Engineer: The target is a MarR family protein from Palleronia: MTDTAGLAELAELRVALHEMEGSLGLHDMTRNERDVLCAFQYAGAEKGPVSSEAAKSSDLLSSVSHATFHRSLRSLLEKGYVQLAPDHRAKHYVIPSEASPCAR

The starting binder is a nanobody, numbered sequentially along its chain: EVQLQASGGGLVQAGGSLRLSCAASRSLSDFIVTGWYRQAPGKQRELVASIAQSGGIYYPDSVKGRFAISRDNAENTVYLQMNSLKPEDTAVYYCNTIDKDLESFWGQGTQVTVSS

Where do they meet?

Analyst: On the target's helix spanning H70 to K79 and the loops beyond. The binder's CDRs cover the helix, CDR3 residue E103 forms a salt bridge with target K91, and framework Y37 hydrogen-bonds to the backbone of target L84. All structures and outcomes here are computed, not measured.

Engineer: Is predicted binding better or worse after Y58R in CDR2 and I98D in CDR3?

Analyst: Far worse, with no reliable pose. Y58 only grazes the target, while I98 rests on target L84. A charge beside that leucine may be costly, but neither replacement is tested alone.

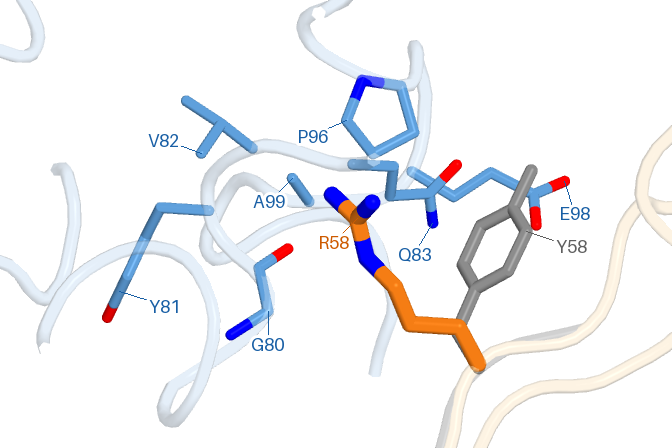
Y58R overlaid on the earlier pose near target Q83, P96 and E98, with the old side chain gray, the new orange and the target blue. Dashes in these pictures mark polar contacts in a single prediction; the text counts only contacts that most of the models share.

Engineer: I need a binder at least as good as the start. Does Y59H in CDR2 with S104Y in CDR3 clear that bar?

Analyst: It roughly matches it in the predictions, so the start stays. Histidine loses a faint touch on target E98. Tyrosine keeps serine's contact with target L84 and reaches K91, without evident benefit.

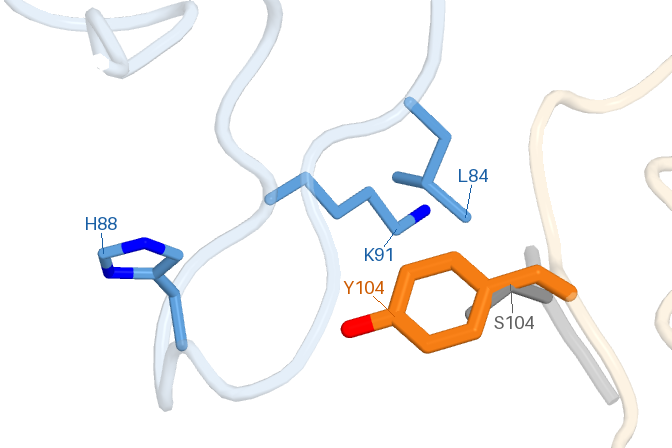
S104Y beside target L84, H88 and K91.

Engineer: Could G56N in CDR2 and L102F in CDR3 tighten the hold?

Analyst: Yes, a tighter hold is predicted, making this candidate the current lead. Phenylalanine keeps leucine's contacts with target H70, L73 and R74 and adds L77, plausibly covering that helix face better. N56 brushes target E78 and K79, where glycine had no steady contact. Binder I32 leaves target L77, while Q53 and S104 gain hydrogen bonds to target R74 and the R89 backbone, respectively. The two replacements share the credit.

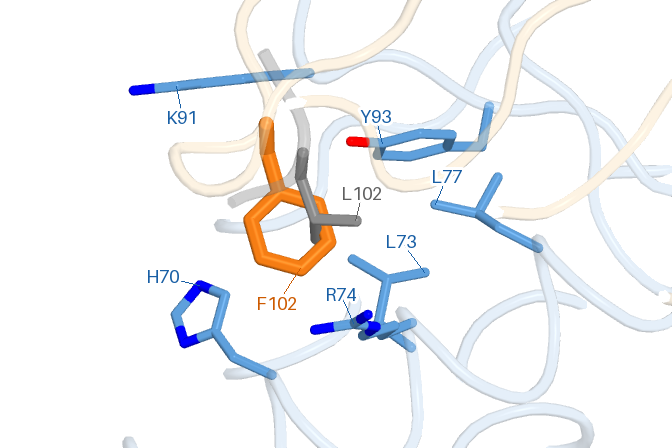
L102F against target H70, L73, R74 and L77.

Engineer: Better or worse after S104G?

Analyst: Worse, by prediction. Glycine still bonds to target R89, backbone to backbone, but loses the packing on L84. That loss, or a floppier CDR3, may explain it.

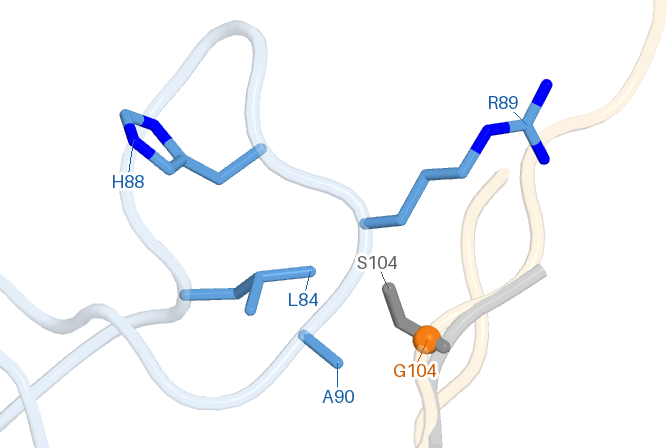
S104G near target L84 and R89.

Engineer: Does I32L in CDR1 with Y58F measure up to the current lead?

Analyst: No, it is predicted to fall short. Leucine contacts target R74 as isoleucine does. Phenylalanine, lacking the hydroxyl, loses the hydrogen bond Y58 now makes to target E98, and its packing on G80. Binder Q53 also releases target R74. Either replacement could be responsible.

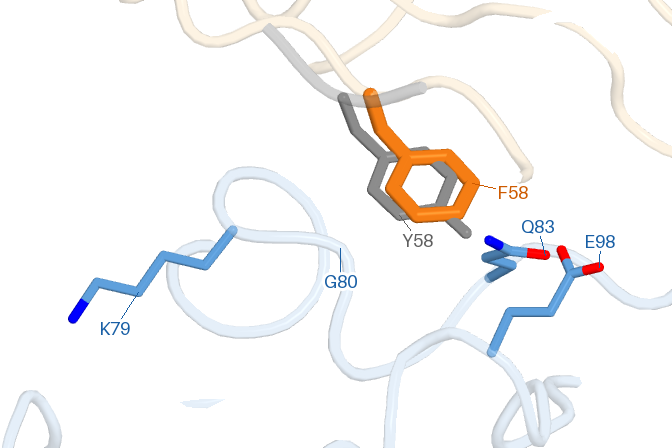
Y58F near target G80, Q83 and E98.

Engineer: Could I32L with I98F give a firmer grip?

Analyst: No, the modelled grip is far looser, with no dependable pose. In the current lead, I32 lies on target R74 and I98 on target L77. I32L retains a pose in the previous candidate, so I suspect the ring at 98 crowds the interface.

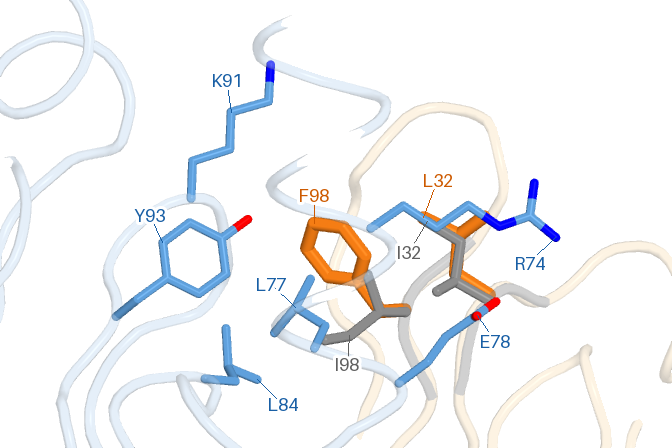
I32L and I98F overlaid on the earlier pose near target R74, L77 and L84.

Engineer: Which way does binding go with I98V and D101N, both in CDR3?

Analyst: It is predicted to weaken. The shorter valine sits on target L84 instead of L77, and Q53 loses its bond to target R74. Asparagine, like aspartate, only skims target K91, though removing the charge could matter.

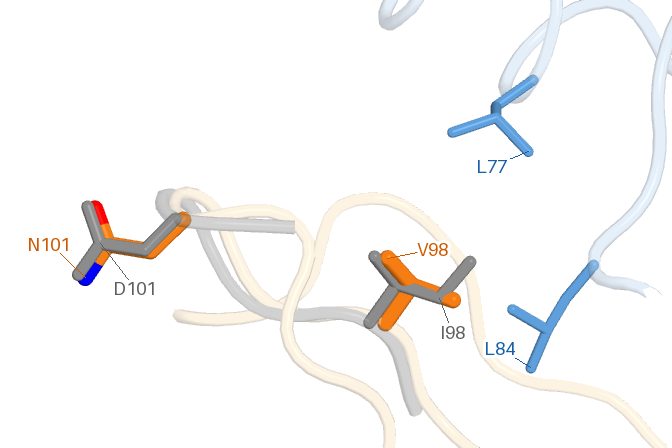
I98V and D101N, with target L77 and L84.

Engineer: Does A52Y in CDR2 with F102W clear the bar?

Analyst: No, it falls far short, with no trustworthy pose predicted. A52 sits against target E78, and F102 already fits along the same helix. Either enlargement could overfill its space.

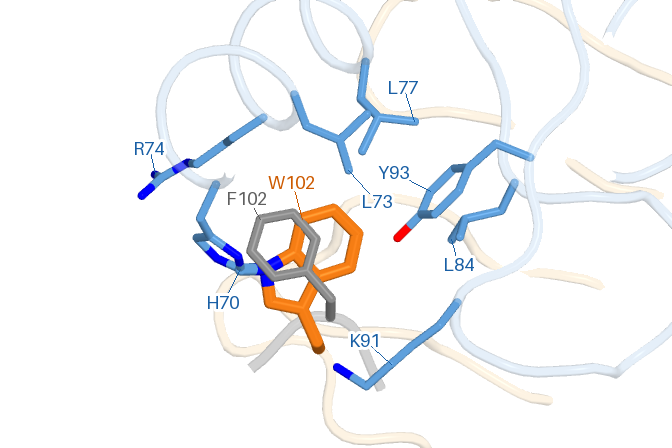
F102W near target H70, L73, R74 and L77.

Engineer: Could I32Y and E103W strengthen the hold?

Analyst: No, a far weaker hold is expected, and the pose is again uncertain. Tryptophan cannot keep E103's salt bridge to target K91, and tyrosine adds bulk where I32 meets target R74. Either might be disruptive.

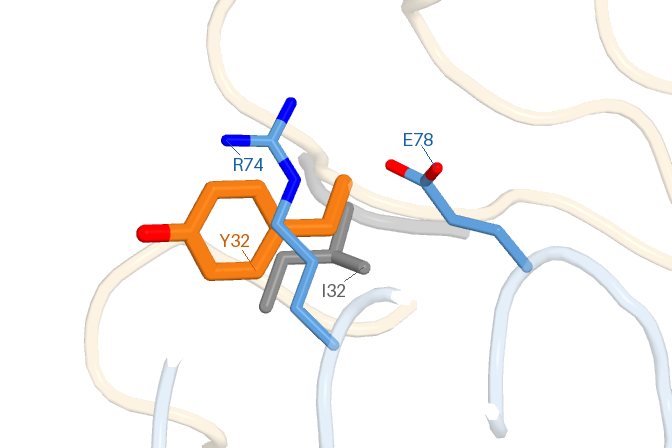
I32Y near target R74 and E78.

Engineer: Better or worse after Y58N?

Analyst: Better, in the predictions, and it becomes the current lead. Asparagine gives up tyrosine's packing on target G80 and its bond to E98, and just brushes target E78, K79, G80, P101 and C102. That bond is apparently dispensable. A small polar residue may fit more easily, but the contacts don't explain the gain.

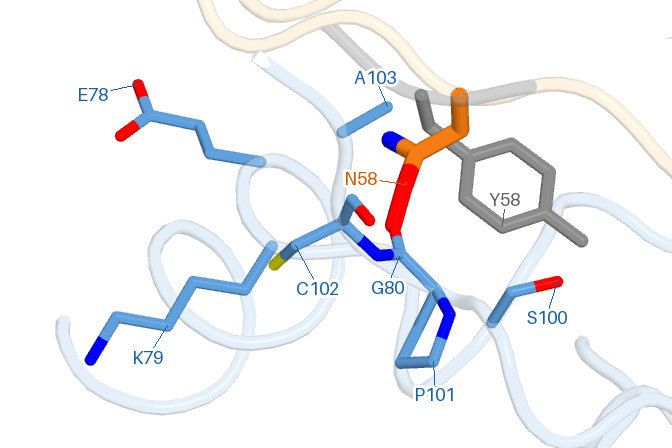
Y58N near target E78, K79, G80, P101 and C102.

Engineer: Is F102V at least as good as that?

Analyst: No, it is predicted to be far worse. Valine keeps only target R74, losing H70, L73 and L77, and binder I32 picking up L77 doesn't compensate. This lone replacement suggests the position needs enough nonpolar surface to span the helix face.

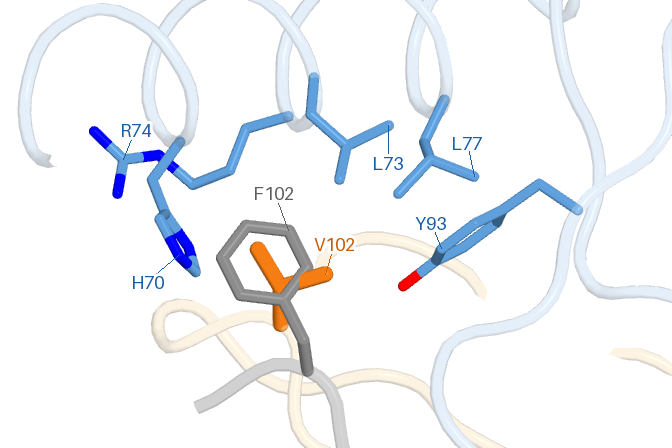
F102V facing target H70, L73, R74 and L77.

Engineer: Could Q53E and N58T, both in CDR2, tighten the hold?

Analyst: No, the computed hold stays similar, and the current lead stands. Glutamate turns the hydrogen bond with target R74 into a salt bridge, but lies near target E78, while binder K100 comes up against R74. Those like charges may cancel the benefit. Threonine, like asparagine, makes only glancing contacts.

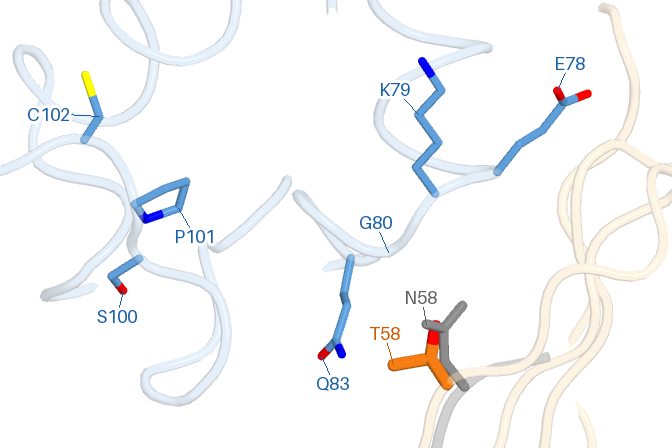
N58T near target K79, G80 and Q83.

Engineer: Does binding improve or decline with F102Q and S104R?

Analyst: It is predicted to decline sharply, and the pose shifts. Glutamine leaves target H70, L73 and R74, touching L77 and K91 and bonding to Y93. Arginine reaches target P86 and bonds to the L84 backbone, which binder Y37 releases. CDR2 gains hydrogen bonds too, but these apparently cannot replace the original fit.

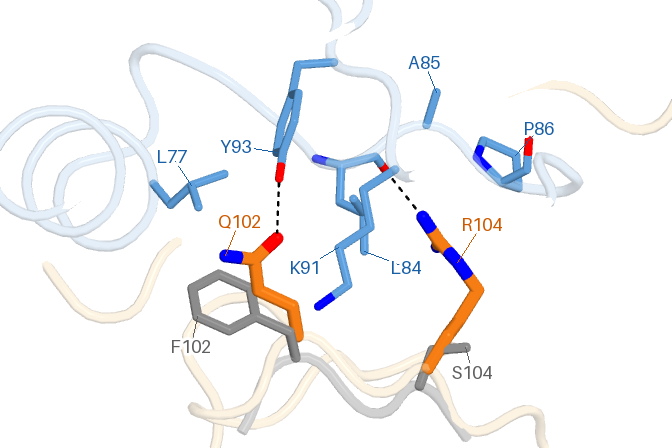
F102Q and S104R near target L77, L84, P86 and Y93, with the old binder overlaid on the new pose.

Engineer: Does Y59L with F102L meet the bar?

Analyst: No, predicted binding is weaker. L59 loses a slight touch on target E98. L102 keeps target H70, L73 and R74 but cedes L77 to binder I32. That fits a preference for phenylalanine, though Y59L may contribute.

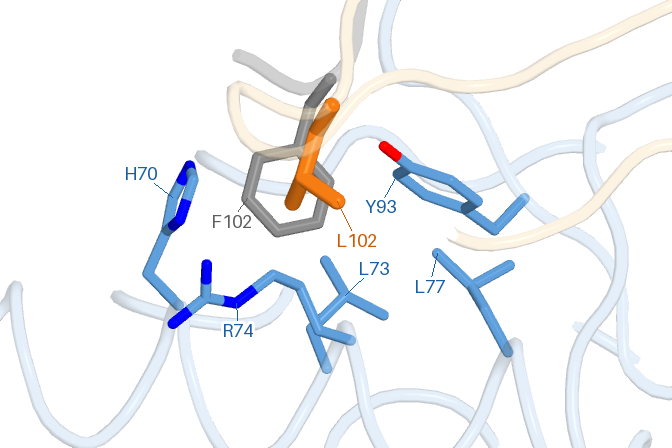
F102L beside target H70, L73, R74 and L77.

Engineer: Could T34M in CDR1 and N96L in CDR3 firm up the grip?

Analyst: Yes, the modelled grip is firmer, so this is the current lead. L96 nestles against target L84, which asparagine only grazes, a sensible nonpolar pairing. Binder I32 loses target E78, and I98 loses target L77. Residue 34 has no steady target contact either way, but could contribute indirectly.

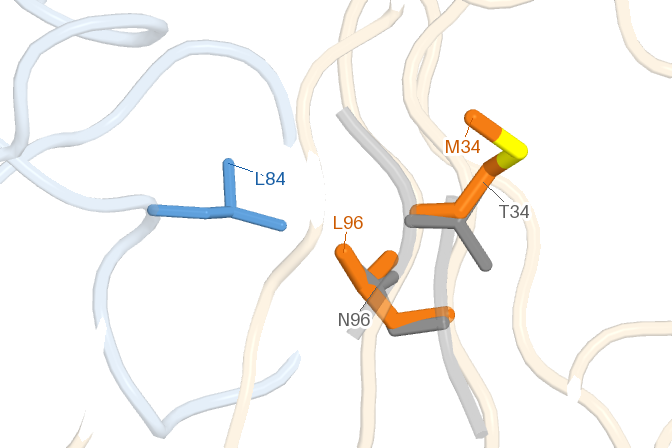
N96L and T34M, with target L84.

Engineer: Better or worse after I98Y?

Analyst: Far worse, by prediction. Isoleucine now only brushes target L84, whereas tyrosine presses on L77, L84 and Y93 and hydrogen-bonds to Y93. The added contacts don't explain the drop; perhaps the ring strains the surrounding fit.

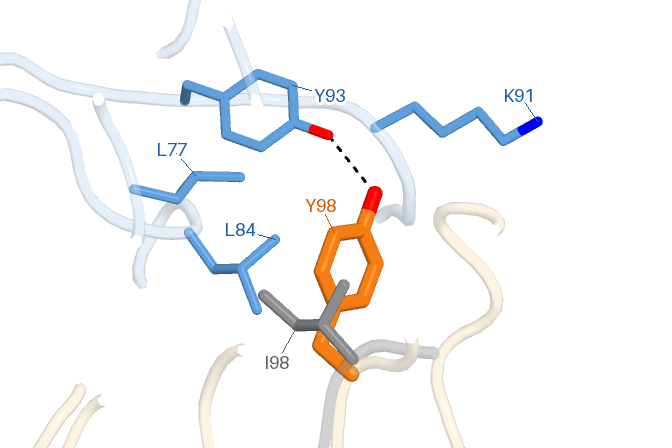
I98Y among target L77, L84 and Y93.

Engineer: Does N58R with F102T keep up with the current lead?

Analyst: No, it is predicted to fall far behind. Arginine settles on target G80, which asparagine only skims. Threonine retains target H70 and L73 but loses R74 and L77, and Q53's bond to target R74 goes. New packing by binder I32 and R45 doesn't rescue it. This resembles F102V, although arginine may share the blame.

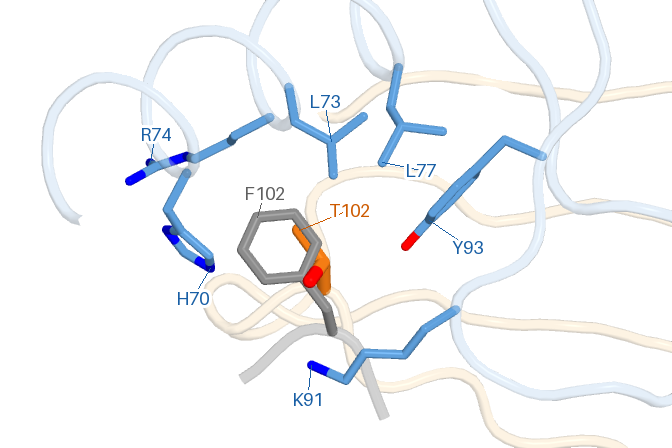
F102T facing target H70, L73, R74 and L77.

Engineer: Which design is best overall?

Analyst: The one carrying T34M, G56N, Y58N, N96L and L102F, predicted to bind far better than the start, with a confidently modelled interface: EVQLQASGGGLVQAGGSLRLSCAASRSLSDFIVMGWYRQAPGKQRELVASIAQSGNINYPDSVKGRFAISRDNAENTVYLQMNSLKPEDTAVYYCLTIDKDFESFWGQGTQVTVSS

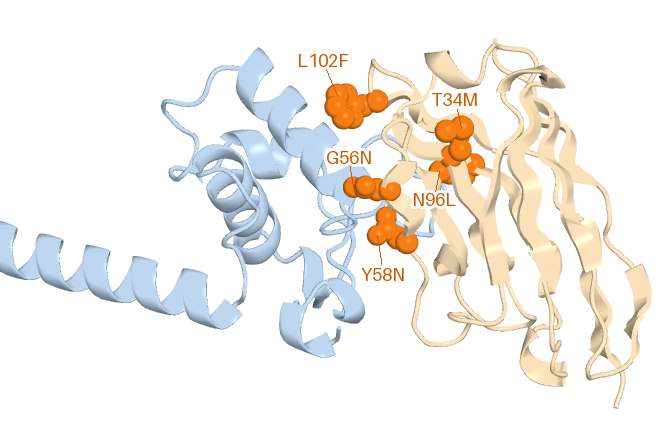
The final complex, with the target pale blue, the binder pale orange and side chains that differ from the start as orange spheres.

Engineer: So what does this target want?

Analyst: The predictions favor covering two patches. Target H70, L73, R74 and L77 suit phenylalanine at binder 102, with I32 and V33 alongside. Target L84 suits packing from binder L96, S104 and W106, with Y37 bonding to its backbone. Around these, the best design pairs binder Q53 with target R74, N56 with the target E78 backbone, and E103 with target K91.

They also favor isoleucine at binder 98 and a small polar residue at 58. Avoid valine at 102, tyrosine at 98 and glycine at 104, each unfavorable alone. Other substitutes at 102, aspartate or phenylalanine at 98, and large aromatics at 32, 52 or 103 are suspect, though seen only in pairs.